# Nanobody mutations against zebrafish wdr83

The target is WD repeat domain-containing protein 83 (wdr83) from Danio rerio.

Target sequence: MAFPQPRPQAPQLPQHLWRTVDCQQGAVRAVRFNADGNYLLTCGSDKSLKLWSVSRGTLLKTYSGHGYEVLDADGSYDNSQLCSCSSDKTVILWDVASGQVTRKLRGHAGKVNCVQFNEEATVMLSGSIDGTVRCWDTRSRRMEPIQILDESQDGISSLKVSEHELLTGSVDGRVRRYDLRMGQLQVDYIGSPITCVCFSRDGQCTLSSSLDSTVRLLDKSTGEMLGEYSGHVNKGYKLDCCLTDKDTHVLSCSEDGHVYYWDLVEGSLTLKLPVGKAVVQSLSFHPTEPRLLTSMEGRVQVWGAEPEDAAENES

Starting nanobody, numbered sequentially along the chain: QVQLVETGGGLVQPGGSLRLSCTASGFTFSEYWMNWVRQAPGKGLEWLSGISSGGSYTSYADSVKGRFTISRDNAKNTLYLQMNSLQPDDTAVYFCARSGWYGDSHLGYFDYWGQGTQVTVSS

Backbone model:
């Protein structure tokens, strides 16, 4: 009897449930890792933003100040500040340690769907159903935006910042990439309302999800479609998509209660992760480890690539 | 206090055209996707068409594609349905309905409905 040759090890994917967190925030509209992946943020339909320890699954702080649902949030690179956006048409800058509102920024004419710091946390960028992206100076006492981008013909659903580039997704079916230093704009036409955009980890590709239940990978510089991923259900919700920590797989939320994993290069479905029986609305992938956050209704779950050691789960 | 009021229904001969209007009040109209739905006598609700909050994206049921056109005027808080080439099978009560993100055949996404307007297609 001959032993088979060792196969190349497949990429490890987060498919083992490590932790369930009942957030008590109503529906959790968005879940986000912080920059180092040690903390997570939950955006509640009850108007609250909460900060949690990923490893312990424990609530660290609650941030109250929005007048309606919190739709998105981000943490600064140094963990000193948070930003959030809401159906109350505002963007809030928070001091993490004190829990106090540093600034409450008004000006959007509708719900603010997305928000992110730039890498240095000197600027917050927000995108609204009013079709504008607004840039806010985090260090100035000025309450007006330093820039307004109004190219979109419909609402902004998602934005991401990498270096000096801003990537936006719009209900008008277009993905836009702004070079904020050079003032240049590249437009990629998808043809269906965009729900989420992101950069690949190597910065060479863009990924978009849309309401035609399709995720697309484009070459950033040429706009050429490199991959197309389907089989999930995305018809009526702002669902998240992302790439794994090493750009090996594409992930998407789905209205059928699963997270879908596709091989980036082959385009084949690798894993259909059962999260539950309701819409999986949000996901976030760890910046450097094979670890995933999912939200479904009022519940957040943490997933890892291996079964968690029982000694690490002490109650 | 959300209100949706349809107007423009009536009697029309087969092959004719009709334009429905839906006037919205009590909410920020430009923040919501809007839809048209109909109910024929003795039948269930049928989603017909949806339009995004900014008006840039429209979708249609196969039964009306090419004949009906949805549009909106956010300055006037009004939703429209232009209906061409009407047939007797188009006879129904027509409703406008509000949704948050997307109006598809899944009628459970619609949180507010108008009272409806009757459209009758007959000789």
């Amino acid at each position: 009897m001959a032993f088979p040759q060792p196969r190349p090890q497949a990429p490890q994917l987060p498919q083992h449930l490590w932790r369930t967190v009942d957030c008590q925030q109503g529906a959790v509209r968005a879940v986000r890792f912080n920059a180092d992946g040690n903390y997570l943020l939950t955006c509640g339909s009850d108007k609250s933003l909460k900060l949690w320890s990923v490893s312990r699954g424990t609530l660290l702080k609650t941030y109250s100040g929005h007048g309606y649902e919190v739709l998105d949030a981000d943490g600064s690179y140094d963990n000193s500040q948070l930003c959030s956006c809401s159906s109350d048409k505002t963007v809030i800058l928070w001091d993490v340690a004190s829990g106090q509102v540093t600034r409450k920024l008004r000006g959007h004419a509708g719900k603010v769907n997305c928000v992110q710091f730039n890498e240095e946390a000197t600027v917050m960028l927000s995108g609204s159903i009013d079709g504008t992206v607004r840039c806010w100076d985090t260090r100035s006492r000025r309450m007006e935006p330093i820039q307004i981008l109004d190219e979109s013909q419909d609402g902004i659903s998602s934005l991401k910042v990498s270096e000096h580039e801003l990537l936006t997704g719009s209900v008008d079916g277009r993905v836009r990439r702004y070079d904020l230093r050079m003032g240049q704009l590249q437009v990629d036409y998808i043809g269906s309302p965009i729900t989420c955009v992101c950069f690949s980890r190597d910065g060479q590709c863009t990924l978009s999800s849309s309401l035609d239940s399709t995720v697309r990978l484009l070459d950033k510089s040429t706009g050429e479609m490199l991959g197309e991923y389907s089989g999930h259900v995305n018809k009526g919700y702002k669902l998240d998509c992302c790439l794994t920590d090493k750009d090996t797989h594409v992930l998407s939320c789905s209205e059928d209660g699963h997270v879908y994993y596709w091989d980036l290069v082959e385009g084949s479905l690798t894993l259909k992760l059962p999260v539950g029986k309701a819409v999986v609305q949000s996901l976030s992938f760890h910046p450097t480890e094979p670890r995933l956050l999912t939200s479904m209704e009022g519940r957040v779950q943490v997933w890892g690539a291996e079964p968690e050691d029982a000694a690490e789960n002490e109650s | 206090q959300v209100q949706l009021v349809e107007t423009g229904g009536g009697l029309v001969q087969p092959g004719g055209s009709l334009r429905l209007s839906c006037t919205a009040s009590g909410f920020t109209f430009s923040e919501y996707w809007m839809n048209w739905v109909r109910q024929a006598p003795g039948k269930g609700l049928e989603w017909l068409s949806g339009i995004s909050s900014g008006g840039s994206y429209t979708s249609y049921a196969d039964s009306v594609k090419g004949r009906f056109t949805i549009s909106r005027d956010n300055a006037k808080n009004t939703l429209y349905l232009q209906m061409n080439s009407l047939q007797p099978d188009d006879t129904a009560v027509y409703f406008c309905a509000r949704s948050g993100w997307y109006g598809d055949s899944h009628l459970g996404y619609f949180d507010y409905w108008g009272q409806g307007t009757q459209v009758t297609v007959s000789s």

All structures and binding outcomes here are computed rather than measured.

## Variant 1: E31T/W33A/G100E

Problem: How does the starting binder respond to E31T/W33A in CDR1 with G100E in CDR3?

Solution: Predicted binding is greatly improved, and this becomes the working design. T31 trades glutamate's salt bridge to target K89 and contact with I129 for a place against A109, G110 and D130. A33 gives up tryptophan's contacts with target V171, P193 and L211. Where glycine made no lasting contact, E100 forms a salt bridge and backbone hydrogen bond with target K111. Charge pairing plausibly helps, but the pose shifts and no mutation is isolated.

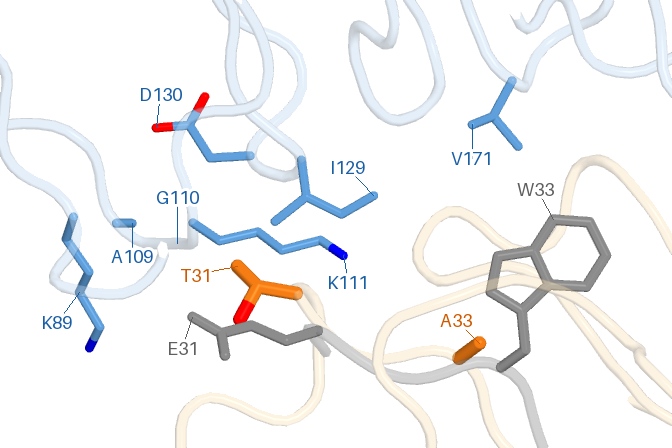
E31T/W33A near target K89, A109 and V171, with old side chains gray, new ones orange and target residues blue. The close-ups each come from a single predicted structure, whose polar contacts are dashed; a bond that most other predictions lack is treated as absent in the text.

## Variant 2: G103W/S105L

Problem: What does adding hydrophobic bulk to CDR3 through G103W/S105L do?

Solution: Predicted binding is essentially unchanged, so the working design stays. Neither original residue engages the target steadily. W103 only grazes target K235 and G236, and L105 finds no partner, so the added bulk probably buries little surface.

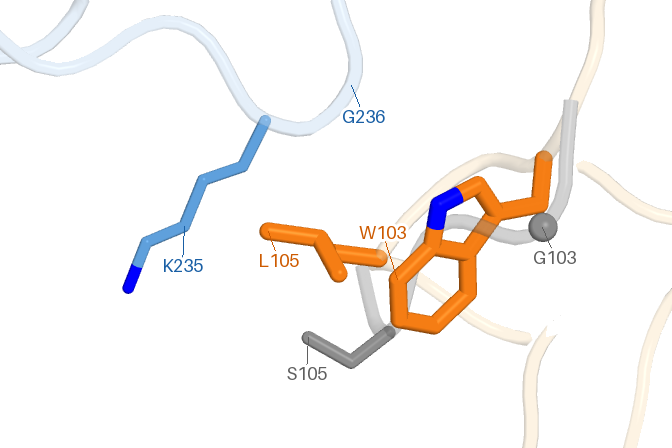
G103W/S105L with target K235 and G236.

## Variant 3: E100P

Problem: What happens when E100P puts proline into CDR3?

Solution: Predicted binding is much weaker, and E100 stays. Proline keeps the backbone hydrogen bond to target K111 but loses the salt bridge and packing. The pose shifts, and binder G55 loses its hydrogen bond to target D154. Both the missing charge and proline's rigidity may contribute.

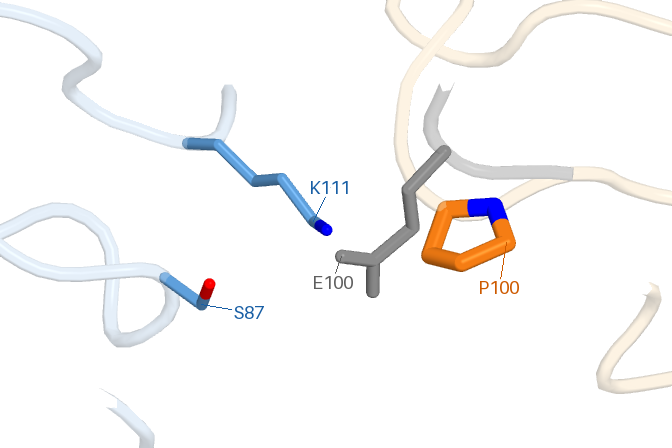
E100P with target S87 and K111.

## Variant 4: Y57E/Y102N

Problem: How does replacing tyrosines in CDR2 and CDR3 through Y57E/Y102N affect binding?

Solution: The pair sharply reduces predicted binding and is dropped. E57 still meets target P193, but N102 leaves the hydrophobic V171, P193 and L211 for K111. Smaller polar side chains probably cover this patch poorly, though either mutation could be responsible.

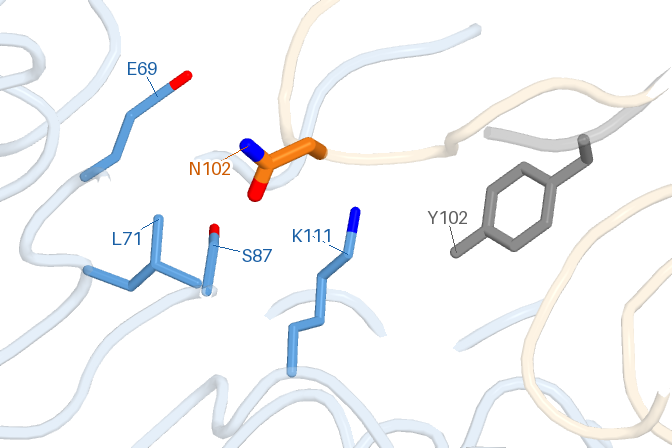
Y102N near target E69, L71 and K111, with the old binder laid onto the new pose.

## Variant 5: G103W/S105M

Problem: What follows from G103W/S105M, which pairs tryptophan with methionine in CDR3?

Solution: Predicted binding holds about level, and neither mutation is kept. Unlike glycine, W103 rests against target R29 and Y237 and makes a backbone hydrogen bond with G236. M105 remains free. Binder Y102 leaves target V171 and binder E100 loses packing with target K111, perhaps offsetting the gains.

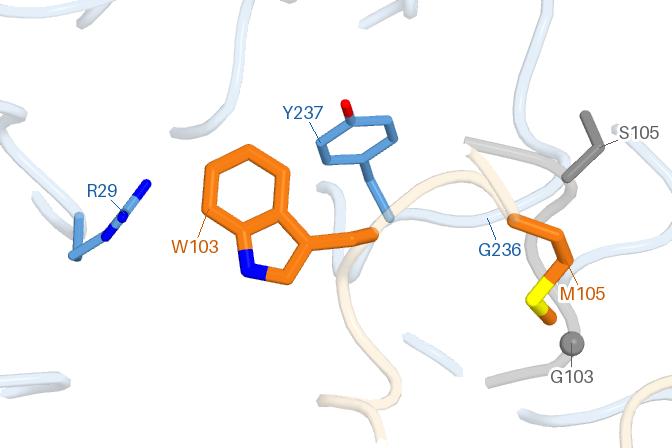
G103W/S105M with target R29, G236 and Y237, the old binder overlaid on the new pose.

## Variant 6: A33W/S56T

Problem: What does A33W/S56T do by restoring the CDR1 tryptophan and adding a methyl group in CDR2?

Solution: Predicted binding is stronger, making this the working design. W33 reaches target V171, which alanine did not. T56 retains serine's hydrogen bonds to target D154 and contact with D172, while adding Q153. Both larger side chains may fill space without disturbing the polar contacts.

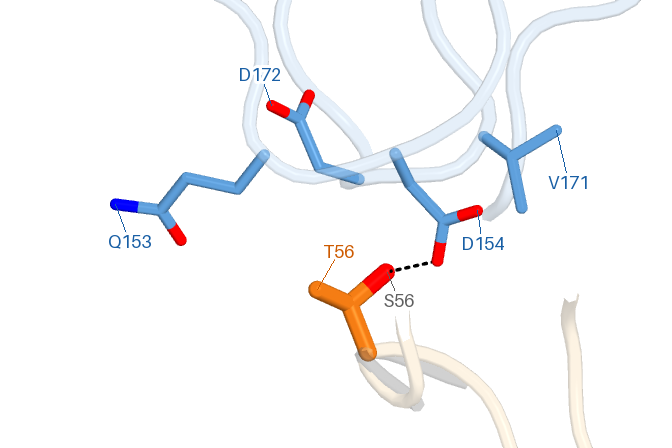
S56T with target Q153, D154, V171 and D172.

## Variant 7: S53N/Y102L

Problem: How does the binder fare with S53N in CDR2 and Y102L in CDR3?

Solution: Predicted binding is reduced, and the pair is discarded. N53 keeps serine's contacts and adds a hydrogen bond to the target's I129 backbone. Position 102 moves from target K235 and G236 to L211. Meanwhile, binder T31 loses target A109, G110 and D130, which may outweigh the new bond.

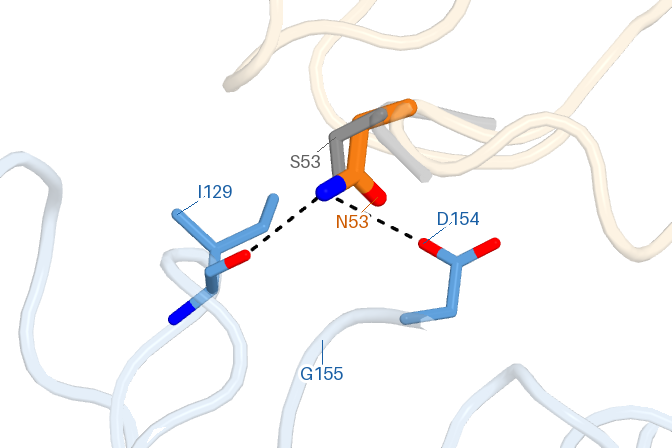
S53N with target I129, D154 and G155.

## Variant 8: T56S/W101D/G103W/S105L

Problem: What results from T56S in CDR2 together with W101D/G103W/S105L in CDR3?

Solution: There is little change in predicted binding, and the working design stands. S56 loses target Q153. D101 exchanges tryptophan's contacts with target V171, G236, Y237 and K238 for a salt bridge to K111. W103 picks up target R29, G236 and Y237, while L105 stays unengaged. Gains and losses appear to balance.

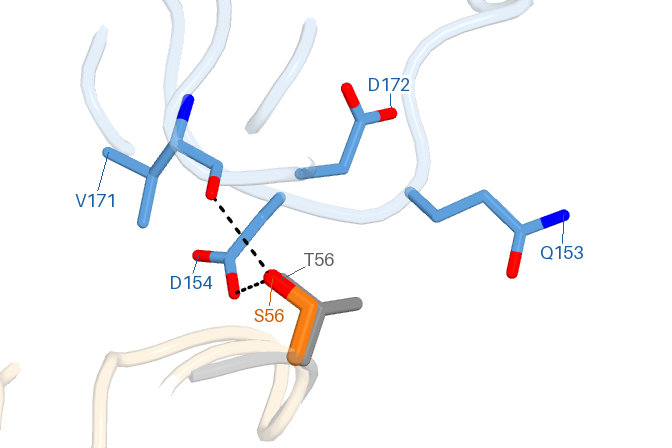
T56S with target Q153, D154, V171 and D172.

## Variant 9: T56S

Problem: What does T56S in CDR2 do alone?

Solution: Predicted binding is slightly weaker, so T56 remains. Serine preserves the hydrogen bonds to target D154 but no longer reaches Q153, suggesting a small packing benefit from threonine's methyl group.

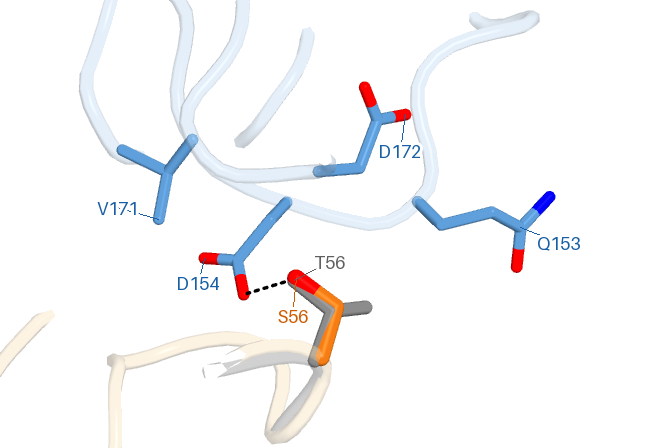
T56S beside target Q153, D154 and D172.

## Variant 10: T56S/W101I

Problem: What if T56S is combined with W101I in CDR3?

Solution: This weakens predicted binding and is not kept. S56 again loses target Q153. I101 merely brushes target K111, giving up tryptophan's contacts with V171, G236, Y237 and K238. The drop exceeds that of T56S alone, probably because isoleucine supplies neither a broad ring nor a compensating charge.

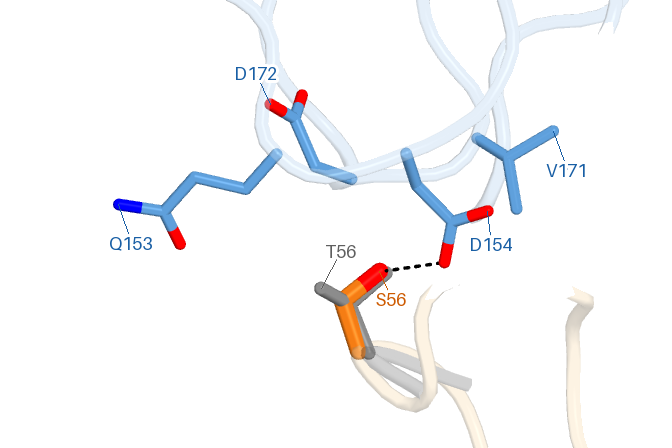
T56S near target Q153, D154 and V171.

## Variant 11: S30R/W101D/G103W/D104Y/S105M

Problem: What is the effect of S30R in CDR1 with W101D/G103W/D104Y/S105M in CDR3?

Solution: Predicted binding is improved, and this becomes the working design. In a shifted pose, D101 forms a salt bridge and backbone hydrogen bond with target K111, despite the like charge of nearby E69. Where glycine had no steady partner, W103 takes over the old tryptophan's contacts with target V171, Y237 and K238 and adds S157, T195 and L211. Y104 newly lies against target Y237, R30 skims target A109 and D130, and M105 stays free.

The tryptophan's broad coverage is a plausible cause, but G103W brings no gain in earlier combinations, so credit belongs to the whole set.

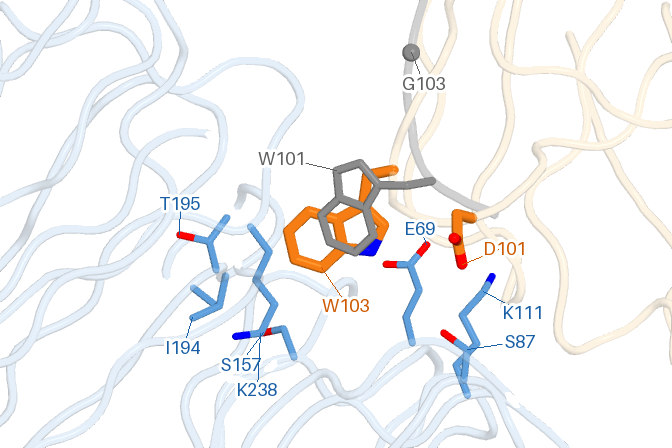
W101D/G103W near target E69, K111, S157, T195 and K238, with the old binder laid onto the new pose.

## Variant 12: Y104E/M105L/Y109S

Problem: How does CDR3 respond to Y104E/M105L/Y109S?

Solution: Predicted binding is about the same, so none is carried forward. Position 104 moves from target Y237 to K235 and G236, position 105 remains unengaged, and S109 loses only a faint touch on target Y237. Binder W103 covers less of the target, possibly offset by a salt bridge from binder E100 to target K111.

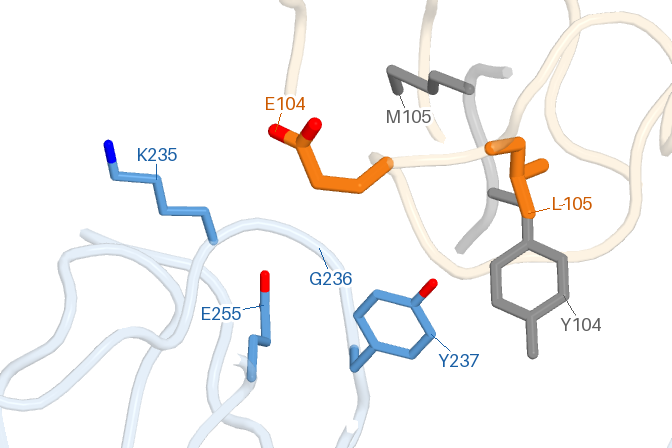
Y104E/M105L with target K235, G236 and Y237, the old binder overlaid on the new pose.

## Variant 13: Y102E/H106F

Problem: What comes of placing an acid and a phenyl ring in CDR3 through Y102E/H106F?

Solution: The pair leaves predicted binding roughly unchanged and is not adopted. E102 swaps tyrosine's hydrogen bond and packing with target R29 for a K111 salt bridge and contact with I129. F106 reaches target K235 and G236, where histidine had no steady partner. The contacts do not explain why these additions bring no gain.

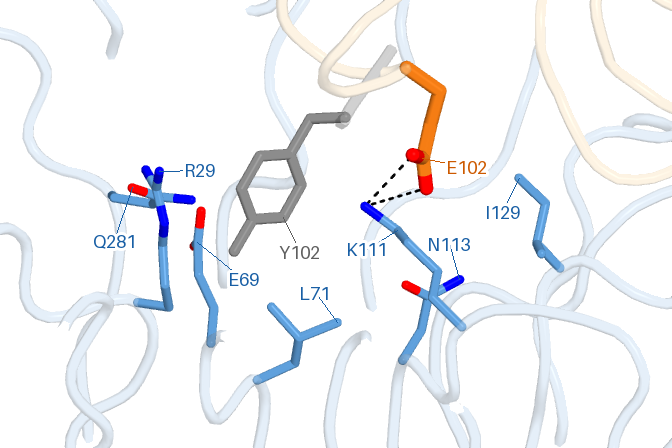
Y102E with target R29, K111 and I129.

## Variant 14: L107S

Problem: What does the smaller, polar side chain of L107S do in CDR3?

Solution: Predicted binding scarcely changes, and L107 stays. Leucine has no lasting target contact, and serine only grazes target Y237. As the pose shifts, binder W103 loses target S157, V171 and K238 while binder E100 pairs with target K111, perhaps an even trade.

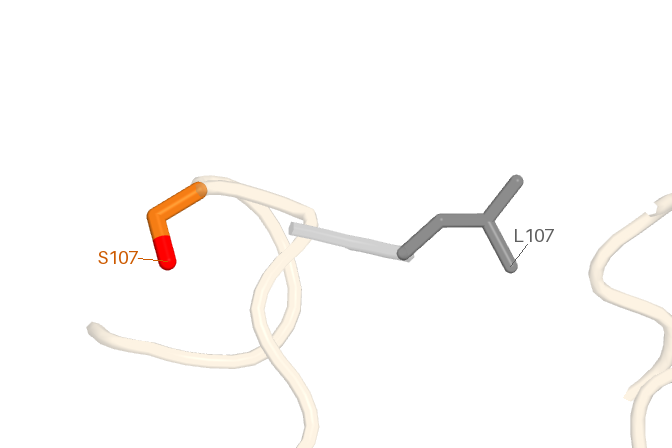
L107S with the old binder laid onto the new pose and no target residue close enough to draw.

## What this target wants from a binder

Variant 11 is the best overall, with a confidently modelled interface and far stronger predicted binding than the start. It carries S30R/E31T/S56T/G100E/W101D/G103W/D104Y/S105M.

Final sequence: QVQLVETGGGLVQPGGSLRLSCTASGFTFRTYWMNWVRQAPGKGLEWLSGISSGGTYTSYADSVKGRFTISRDNAKNTLYLQMNSLQPDDTAVYFCARSEDYWYMHLGYFDYWGQGTQVTVSS

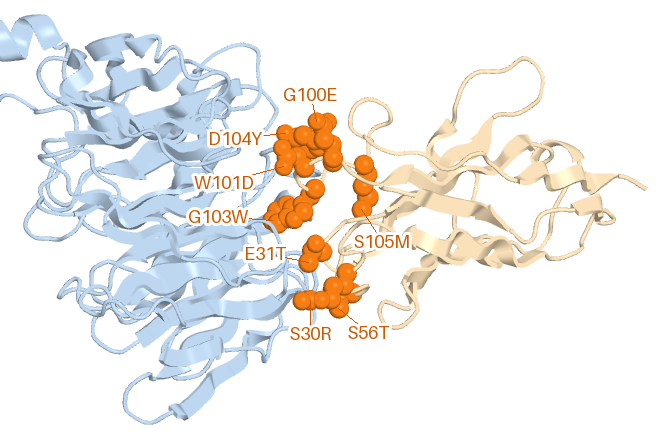
The final complex, with the target pale blue, the binder pale orange and side chains that differ from the start as orange spheres.

The predictions favor small residues at binder positions 52 to 56 that hydrogen-bond to target D154, with threonine slightly preferred over serine at 56. They also favor a CDR3 acid, at 100 or 101, paired with target K111. Binder T31 sits against target A109, G110 and D130.

Aromatic side chains appear to suit the target surface around V171, P193, L211 and Y237. Binder W33, Y57, W103 and Y104 cover it, with W103 reaching most widely.

The predictions argue against proline at 100, isoleucine in place of W101, and the pairs Y57E/Y102N and S53N/Y102L, although Y102 can be replaced in the final design alongside H106F. The mutations tried at binder positions 105 to 107 and 109 show no clear benefit of their own.